Substitutions in a nanobody against holo-[acyl-carrier-protein] synthase

The target is holo-[acyl-carrier-protein] synthase from Ignavibacteria, with this sequence: MIVGTGVDIIEIDRIQKSIERYEDRFLNKIYTPTEIEYCSAKADKYRRFAARWAIKEAVYKALMKFDETIAWKDISVKNDSDGAPVLEELEKITRIKEMGISVHITLSHSNNYAVAMAIAEK
The starting binder is a nanobody, numbered sequentially along the chain like the target: QVQLQESGGGLVQAGGSLRLSCAASGSTISNYVVDWDRQAPGKQRELVATIFSDGTTDYADSVKGRFTISRDNAKNTVYLQMNSLKPEDTAVYYCNAFDVVFRRGLLSYWGQGTQVTVSS

A model of the two together, with the target as the first chain:
């Protein structure tokens, strides 16, 4: 049964401009060290940071009624062996799974936008 | 949300000084990262100086040693002291308040700008 949904869209250049202006002060507020290391190593790093922003917002919207204390860094994205984005099992995500809630994420992007969706099911 | 009102621009001779003010209302300015940007005719807007919420500052290389950004929390105002002005400092100067808030996104509030003209 679907128990939560979330979607978010962000312009990639808004993320790019914020990173260019504020560098680590912006990045460290939003992203985990794992995410920063992964994204910063890529030629398309701004697209990847924007996608993670969208995933974090979408996941929060899908999970907020179960734990409203979830913040930016409680939602950490890594990639599986096929390159697909998956949630790192940090403390709050582990607690959600222990409640019997499965979280599914997907993303897409164009030249200008990143979009993400999250579905919580029980 | 915050509203920003710039003042202190004008015409000044090369080598002179001006102090720009960015007065904030509707919210406490020290909660934001505050920038001064400038835009000369036919050029892209460029970052000049930043003051972070913790009070640390940063400057563009072209203005280091000549410009000082500061904050007066009692007056809810950010200043740009511009010394040793050069004709290439001629631009419209804008202040911006920036924050990143989970669920609200990237928050950016701009003033209307103030003209600084440096004559040779």
């Amino acid at each position: 049964m679907i128990v939560g949904t979330g979607v978010d869209i962000i312009e990639i250049d808004r993320i790019q401009k914020s990173i260019e202006r504020y560098e680590d002060r912006f990045l460290n507020k939003i992203y985990t060290p794992t995410e920063i290391e992964y994204c910063s190593a890529k030629a398309d790093k701004y697209r990847r940071f924007a996608a993670r922003w969208a995933i974090k917002e979408a996941v929060y919207k899908a999970l907020m009624k179960f734990d409203e204390t979830i913040a930016w860094k409680d939602i950490s994205v890594k990639n599986d062996s096929d390159g697909a984005p998956v949630l790192e099992e940090l403390e709050k995500i582990t607690r959600i799974k222990e409640m019997g809630i499965s979280v599914h994420i997907t993303l897409s992007h164009s030249n200008n936008y990143a979009v993400a969706m999250a579905i919580a099911e029980k | 949300q915050v509203q920003l009102q710039e003042s202190g621009g004008g015409l000044v001779q090369a080598g002179g000084s001006l102090r720009l003010s960015c007065a904030a209302s509707g919210s406490t300015i020290s909660n934001y990262v505050v920038d001064w940007d400038r835009q000369a005719p036919g050029k892209q807007r460029e970052l000049v100086a930043t003051i972070f919420s913790d009070g640390t500052t940063d400057y563009a290389d072209s203005v280091k040693g000549r410009f000082t950004i500061s904050r007066d929390n009692a007056k809810n105002t950010v200043y740009l002291q511009m010394n040793s002005l050069k004709p290439e400092d001629t631009a419209v100067y804008y202040c911006n308040a920036f924050d990143v808030v989970f669920r609200r996104g990237l928050l950016s509030y701009w003033g209307q700008g103030t003209q600084v003209t440096v004559s040779s």
Every structure and every change in binding described here was computed by a model; none was measured in the laboratory.

The reference is always the best design so far, at this point the starting one. The design D54Y/G105A changed one residue in CDR2 and one in CDR3. In the reference, the binder's D54 formed a salt bridge with the target's R25, while G105 only just reached W53. For the binder in complex with the target, the D54Y/G105A variant was predicted to be a strongly affinity-reducing change. The model settled on no reliable pose, so no new contacts can be described. Tyrosine carries no negative charge to pair with R25, which may have contributed, but the two substitutions were not separated.

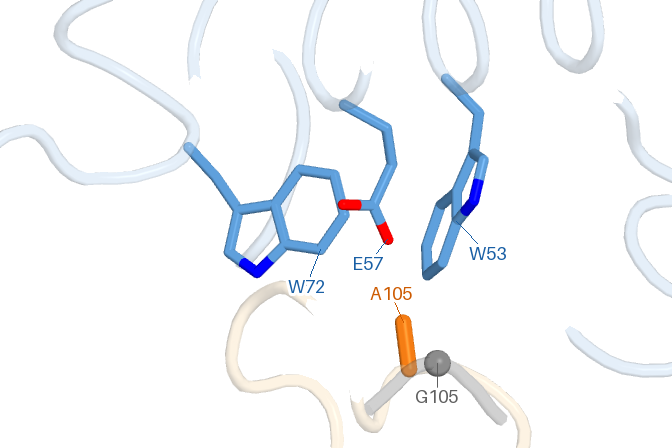
Close-up of G105A, with the old side chain in gray, the new one in orange and target residues W53, E57 and W72 in blue. These views use one predicted model apiece and draw its polar contacts as dashes; the discussion ignores those that don't recur across predictions.

The design F102G/L106W altered two CDR3 positions. F102 lay against E57, Y60, A71 and W72 of the target. L106 packed against R14, F26 and W53, and its backbone hydrogen-bonded to R14. With F102G/L106W in place, binding was predicted to fall sharply. The complex could not be placed with confidence. Glycine has no side chain with which to replace the phenylalanine ring, a likely loss at 102, though the tryptophan at 106 may have mattered as well.

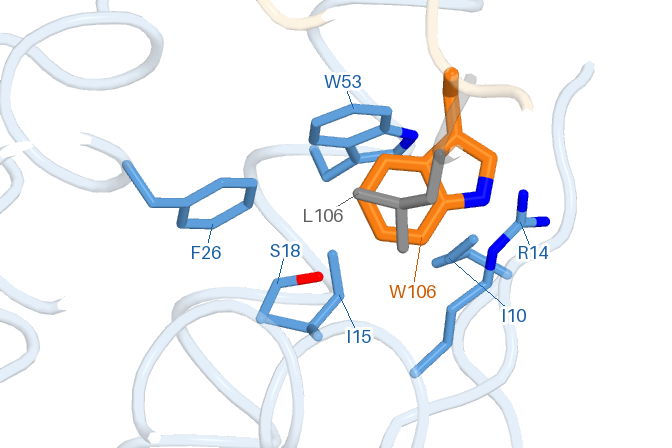
Close-up of L106W beside target residues R14, F26 and W53.

In F98Y/R103Y, both substitutions again fell in CDR3. F98 packed against Y22 and F26 of the target. R103 rested on Y60 and hydrogen-bonded to it, while its backbone hydrogen-bonded to E57. The effect of F98Y/R103Y on binding, judged against the reference, was predicted to be a large reduction. Here too the modelled pose was untrustworthy. One plausible factor is that tyrosine brings a polar hydroxyl to position 98, where a wholly nonpolar ring had faced F26. The loss cannot be assigned to either position alone.

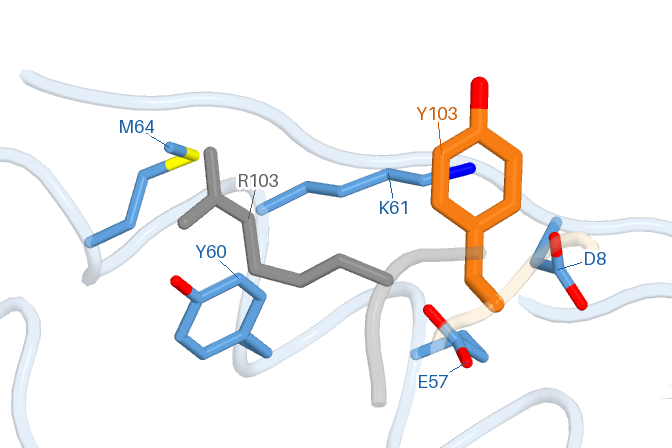
Close-up of R103Y, with target residues E57, Y60, K61 and M64.

The design V101G/L106G placed glycine at two CDR3 positions. V101 came only marginally near W72, whereas L106 had the contacts already described with R14, F26 and W53. For the binder in complex with the target, the V101G/L106G variant was predicted to be a strongly affinity-reducing change. No dependable arrangement of the two proteins emerged. The missing nonpolar side chain at 106 is the more obvious loss, since L106 had the larger contact, but that remains an inference.

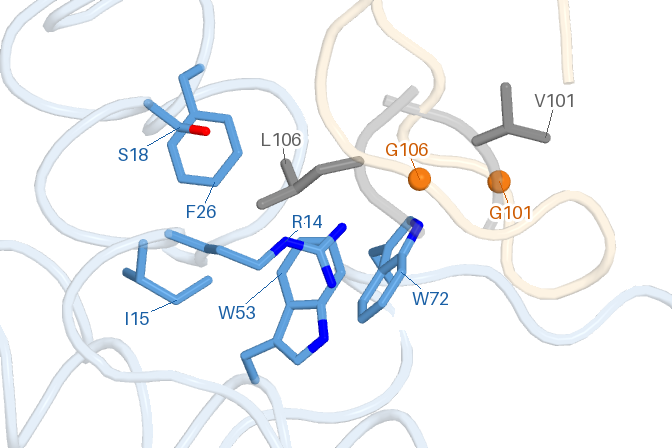
Close-up of L106G and V101G, with target residues R14, F26, W53 and W72.

Three residues changed in D35M/V100P/R103W. In CDR1, D35 formed a salt bridge with R21 and also hydrogen-bonded to and packed on Y22. In CDR3, V100 sat among F26, K29, I30, W53 and W72, with its backbone hydrogen-bonded to K29. R103 contacted E57 through its backbone and Y60 through its side chain. With D35M/V100P/R103W in place, binding was predicted to fall sharply, and the pose was too uncertain to interpret. Methionine cannot supply the negative charge that D35 offered R21, one possible cause among three simultaneous substitutions.

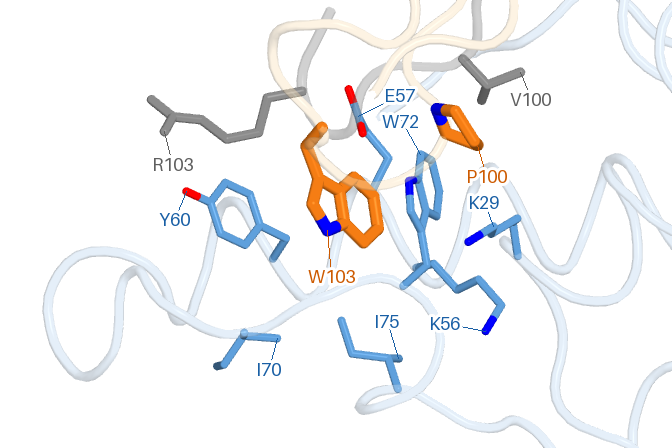
Close-up of R103W and V100P, with target residues K29, E57, Y60 and W72.

The design I29L/L106F/S108E combined a CDR1 substitution with two in CDR3. Neither I29 nor S108 had a lasting contact with the target, while L106 touched R14, F26 and W53. The effect of I29L/L106F/S108E on binding, judged against the reference, was predicted to be a large improvement. F106 now packed on Y22 and F26, E108 hydrogen-bonded to Y22 and lay against it, and the unchanged N96 gained a hydrogen bond to Y22. L29 still made no steady contact. The larger aromatic side chain at 106 probably suited this nonpolar neighborhood, but the gain belongs to the combination. All three substitutions were carried into the new reference.

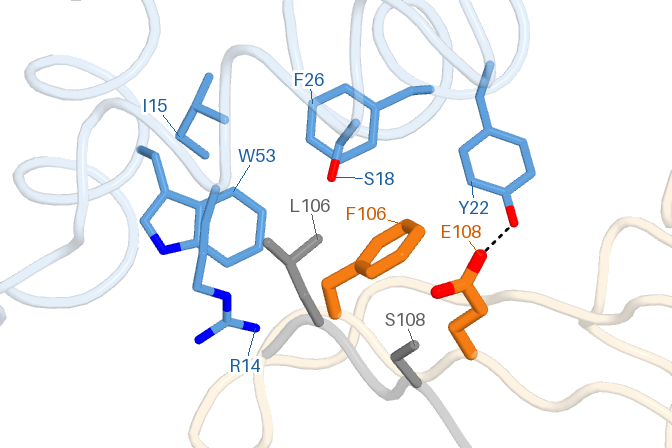
Close-up of L106F and S108E, with target residues R14, Y22, F26 and W53.

The design V100L/F102Y made two conservative-looking changes in CDR3. V100 packed against F26, I30, W53 and W72, and its backbone now hydrogen-bonded to W72. F102 covered K56, E57, Y60, A71 and W72. For the binder in complex with the target, the V100L/F102Y variant was predicted to be a strongly affinity-reducing change. The model gave no pose firm enough to show what replaced those contacts. Leucine is bulkier than valine and may have been hard to accommodate among so many neighbors; the tyrosine could equally have been responsible.

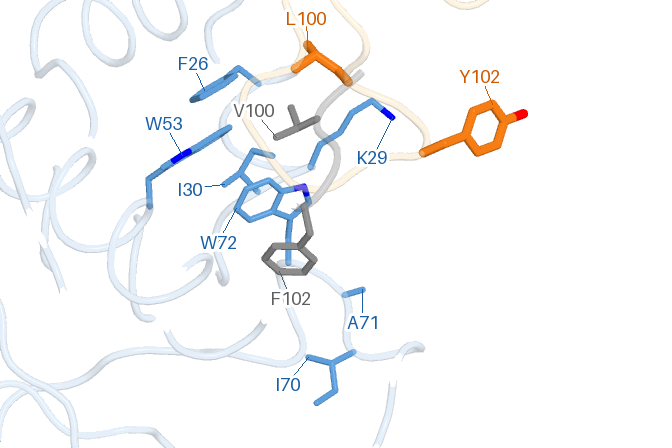
Close-up of V100L and F102Y, with target residues F26, W53, A71 and W72.

In D99Q/F102W/G105I, all three positions were in CDR3. D99 formed a salt bridge with the target's K29, F102 packed on the surface from K56 to W72, and G105 grazed W53 and E57. With D99Q/F102W/G105I in place, binding was predicted to fall sharply, again without a pose that could be trusted. Glutamine is polar but uncharged, so it could not keep the salt bridge to K29. That is a reasonable partial explanation, not a test of D99Q by itself.

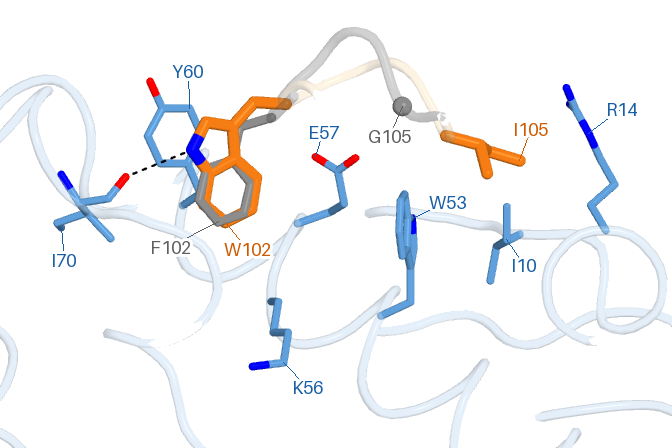
Close-up of F102W and G105I, with target residues W53, K56, E57 and Y60.

The design F52R/F98E replaced one phenylalanine in CDR2 and another in CDR3. F52 packed on R25, and F98 touched Y22, R25, F26 and K29. The effect of F52R/F98E on binding, judged against the reference, was predicted to be a large reduction. The modelled complex was not settled enough to read. Arginine at 52 would bring a positive charge toward the positively charged R25, so repulsion may have played a part, alongside whatever was lost with the ring at 98.

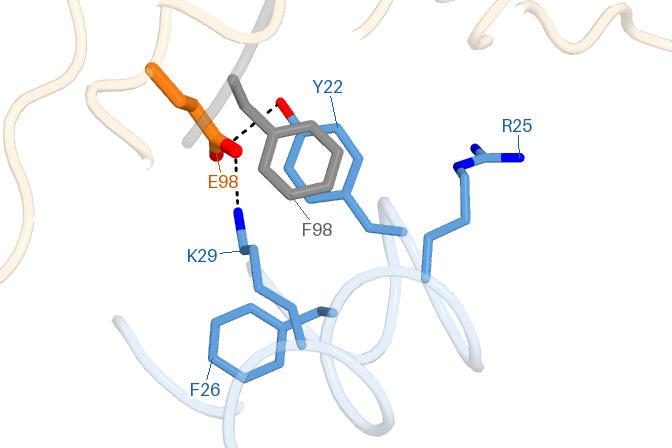
Close-up of F98E, with target residues Y22, R25, F26 and K29.

The design F52N/F102D/R103A shortened three side chains. F52 packed on R25 and F102 on K56, E57, Y60, A71 and W72. R103 lay against Y60, K61 and M64, with its backbone hydrogen-bonded to E57. For the binder in complex with the target, the F52N/F102D/R103A variant was predicted to be a strongly affinity-reducing change. Its placement on the target was unreliable. Aspartate is small and charged, a poor substitute for an aromatic ring beside A71 and W72, although the other two substitutions also removed contact surface.

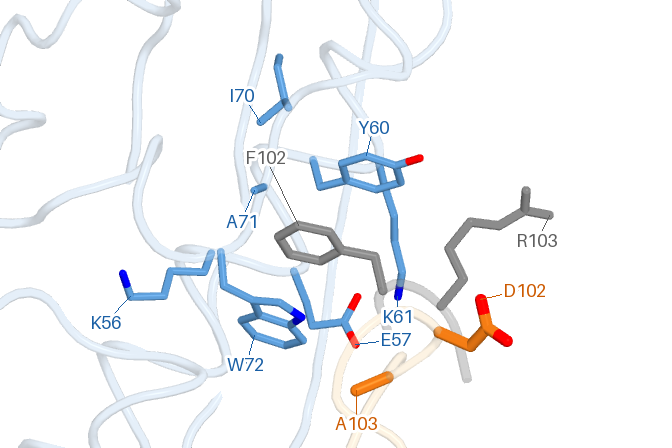
Close-up of F102D and R103A, the variant laid onto the earlier design's pose, with target residues E57, Y60, K61 and W72.

Two polar residues of CDR3 changed in N96D/D99Y. N96 hydrogen-bonded to Y22 and packed on it, while D99 held its salt bridge with K29. With N96D/D99Y in place, binding was predicted to fall sharply, and no pose was clear enough to show new contacts. Tyrosine at 99 lacks the negative charge that had paired with K29, which may explain part of the loss. The contribution of N96D is unknown.

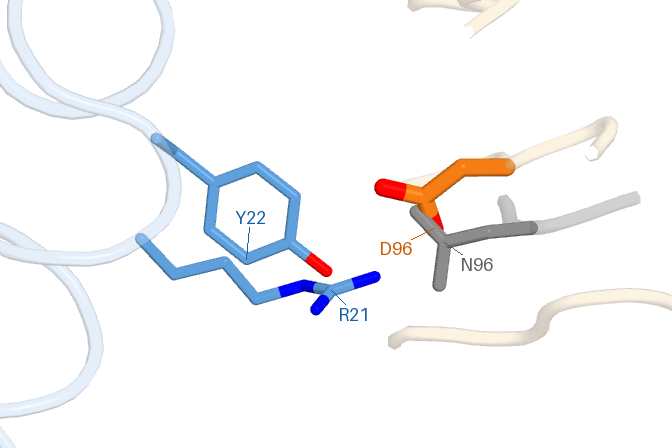
Close-up of N96D, with target residues R21 and Y22.

The design D35T/N96S/F102W returned to three positions already varied. D35 formed salt bridges with R21 and R25, N96 hydrogen-bonded to Y22, and F102 packed on K56, E57, Y60, A71 and W72. The effect of D35T/N96S/F102W on binding, judged against the reference, was predicted to be neutral. T35 kept only a hydrogen bond to R21, and S96 came no closer than the edge of R21. W102 packed on Y60, I70, A71 and W72, and its side chain hydrogen-bonded to the backbone of I70, while R103 lost its backbone bond to E57. The large aromatic ring at 102 may have offset losses elsewhere. The reference was kept, without these substitutions.

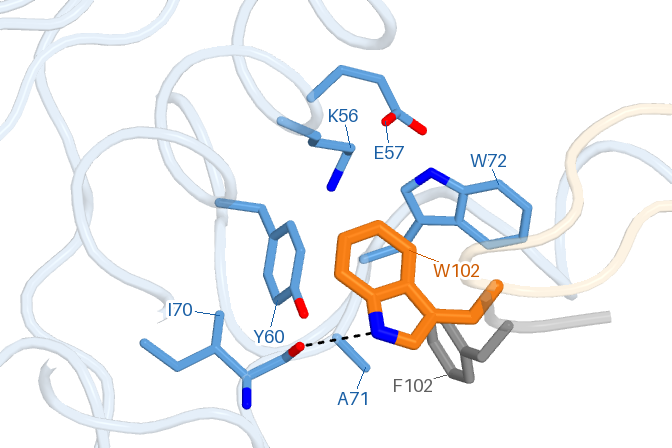
Close-up of F102W, the old binder laid onto the new pose, with target residues Y60, I70, A71 and W72.

The design D54G/R103I changed CDR2 and CDR3. D54 no longer had a steady target contact in the reference, and R103 packed on Y60, K61 and M64 while its backbone hydrogen-bonded to E57. For the binder in complex with the target, the D54G/R103I variant was predicted to be an affinity-enhancing change. G54 made no lasting contact either, and I103 retained every listed contact of R103, including the backbone bond, which does not depend on side-chain chemistry. The contacts therefore do not explain the gain, nor show which substitution produced it. Both were carried forward.

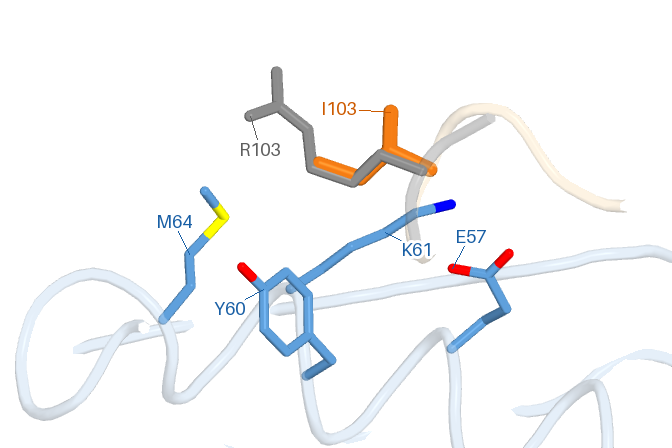
Close-up of R103I, with target residues E57, Y60, K61 and M64.

In F102L/G105N, F102 began with its broad packing on K56, E57, Y60, A71 and W72, and G105 with its marginal approach to W53 and E57. With F102L/G105N in place, binding was predicted to fall sharply. This time the new contacts could be read: L102 kept E57, Y60, A71 and W72 but lost K56, and N105 had no steady contact. D35 gained a salt bridge with R21, while F98 lost its packing on K29. Leucine is nonpolar but lacks the flat aromatic ring, a possible reason for the loss, though N105 was present too.

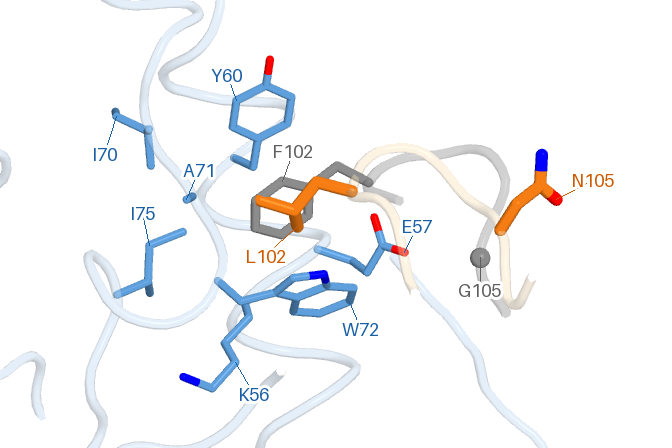
Close-up of F102L and G105N, with target residues K56, E57, Y60 and W72.

The design V33M/F52E altered CDR1 and CDR2. V33 packed on K29, and F52 packed on R25. The effect of V33M/F52E on binding, judged against the reference, was predicted to be an improvement. M33 now packed on Y22 and R25, and E52 still lay against R25. D35 gained a salt bridge with R21, T50 a hydrogen bond to R25, and F106 packing on W53. In exchange, N31 lost a backbone hydrogen bond to K29, and F98 lost its packing on R25 and K29. Glutamate's negative charge is a natural match for the positive R25, but the benefit cannot be divided between the two substitutions. Both entered the reference.

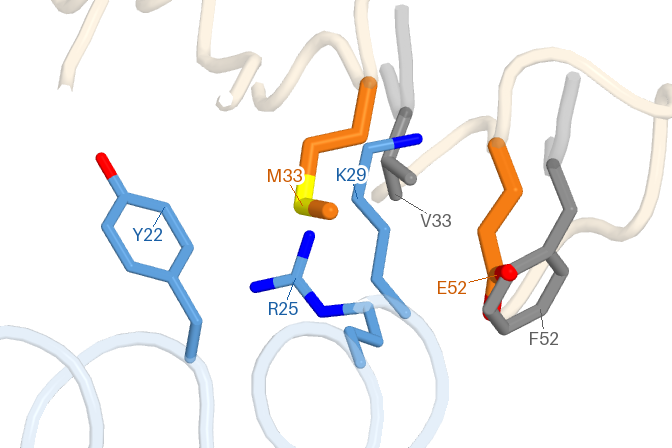
Close-up of V33M and F52E, with target residues Y22, R25 and K29.

The design V101F/F102I changed neighboring CDR3 residues. V101 hovered at the edge of E57 and W72, beside F102 with its contacts to K56, E57, Y60, A71 and W72. For the binder in complex with the target, the V101F/F102I variant was predicted to be a strongly affinity-reducing change. F101 remained marginal, and I102 packed only on Y60 and W72. Isoleucine is smaller than phenylalanine and has no aromatic ring, which fits the reduced contact at 102, although F101 may also have contributed.

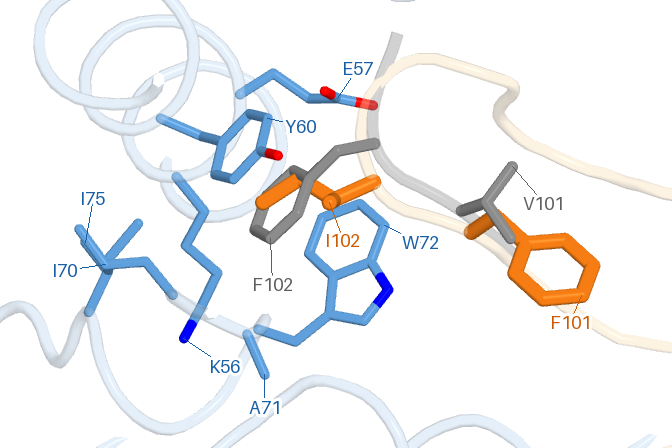
Close-up of F102I and V101F, with target residues K56, E57, Y60, A71 and W72.

The design F98Y/V100I altered two CDR3 residues. F98 packed on Y22 and F26, and V100 on F26, K29, I30, W53 and W72, with its backbone hydrogen-bonded to W72. With F98Y/V100I in place, binding was predicted to fall sharply. Y98 kept Y22 and gained a hydrogen bond to R25 but lost F26, whereas I100 reproduced the contacts of V100. Around them, F106 gained Y22 but lost R14 and W53, and E108 no longer packed on Y22. The added hydrogen bond evidently did not make up for the rest, perhaps because polar tyrosine is less suited than phenylalanine to nonpolar F26.

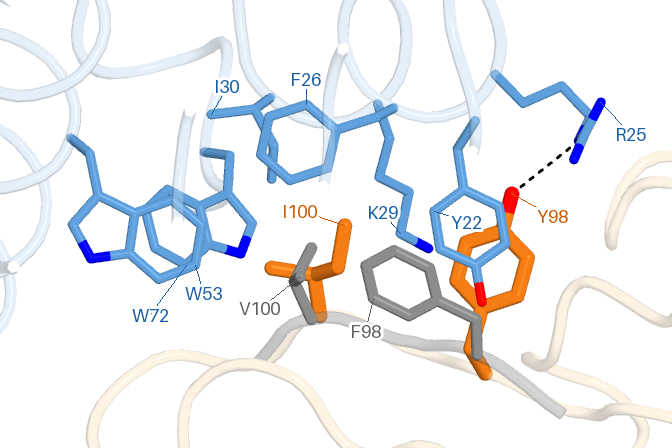
Close-up of V100I and F98Y, with target residues Y22, R25, F26, W53 and W72.

In M33W/F106Q, M33 in CDR1 packed on Y22 and R25, and F106 in CDR3 packed on I10, R14, F26 and W53. The effect of M33W/F106Q on binding, judged against the reference, was predicted to be a large reduction. The model found no convincing pose. Glutamine puts a polar amide where an aromatic ring had met I10, F26 and W53, a probable weakness, though the bulkier tryptophan at 33 was not tested apart from it.

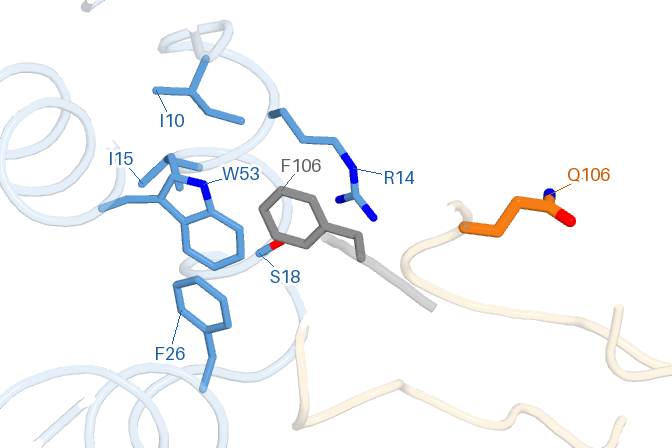
Close-up of F106Q, the variant laid onto the earlier design's pose, with target residues I10, R14, F26 and W53.

The overall best was therefore the design that came with V33M/F52E. It differs from the starting nanobody by I29L, V33M, F52E, D54G, R103I, L106F and S108E, and its predicted binding is far better than the start: QVQLQESGGGLVQAGGSLRLSCAASGSTLSNYMVDWDRQAPGKQRELVATIESGGTTDYADSVKGRFTISRDNAKNTVYLQMNSLKPEDTAVYYCNAFDVVFIRGFLEYWGQGTQVTVSS

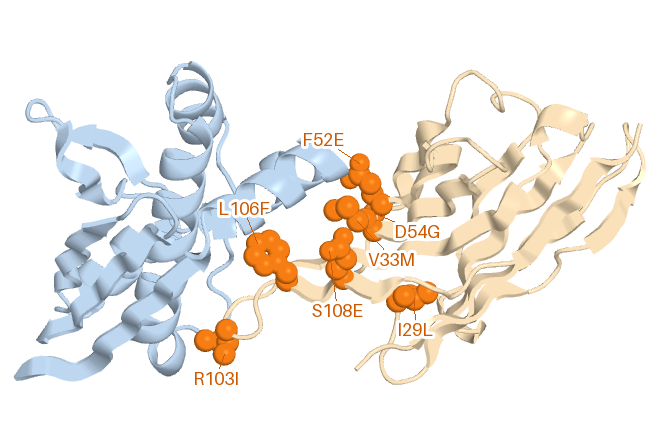
The whole final complex, with the target in pale blue, the binder in pale orange and the side chains that differ from the start as orange spheres.

Taken together, the predictions favor a binder that joins a nonpolar, largely aromatic CDR3 to a set of negative charges. F102 is the broadest contact, spanning K56, E57, Y60, A71 and W72. Designs with glycine, aspartate, leucine, isoleucine or tyrosine there all fared far worse, and tryptophan held level once but failed in another combination. Phenylalanine is also favored at 98, against Y22 and F26, and at 106, against I10, R14, F26 and W53. Valine is the safest choice at 100, since designs with proline, leucine or isoleucine all lost heavily.

The target's positive residues call for acids. D99 pairs with K29, and both designs that neutralized it were predicted to bind far worse. D35 and D37 pair with R21, D35 also with R25, although threonine at 35 was tolerated in one combination. E52 suits R25 better than arginine would on charge grounds, and E108 reaches both R14 and Y22. M33 adds packing on Y22 and R25, and I103 packs on Y60 and K61 while its backbone bonds to E57.

What the predictions advise against is polar or undersized side chains in the aromatic CDR3 contacts, loss of the acid facing K29, and substitution of G105, which accompanied a large loss each time. These remain cautious lessons: every design changed at least two residues, so no substitution was judged alone.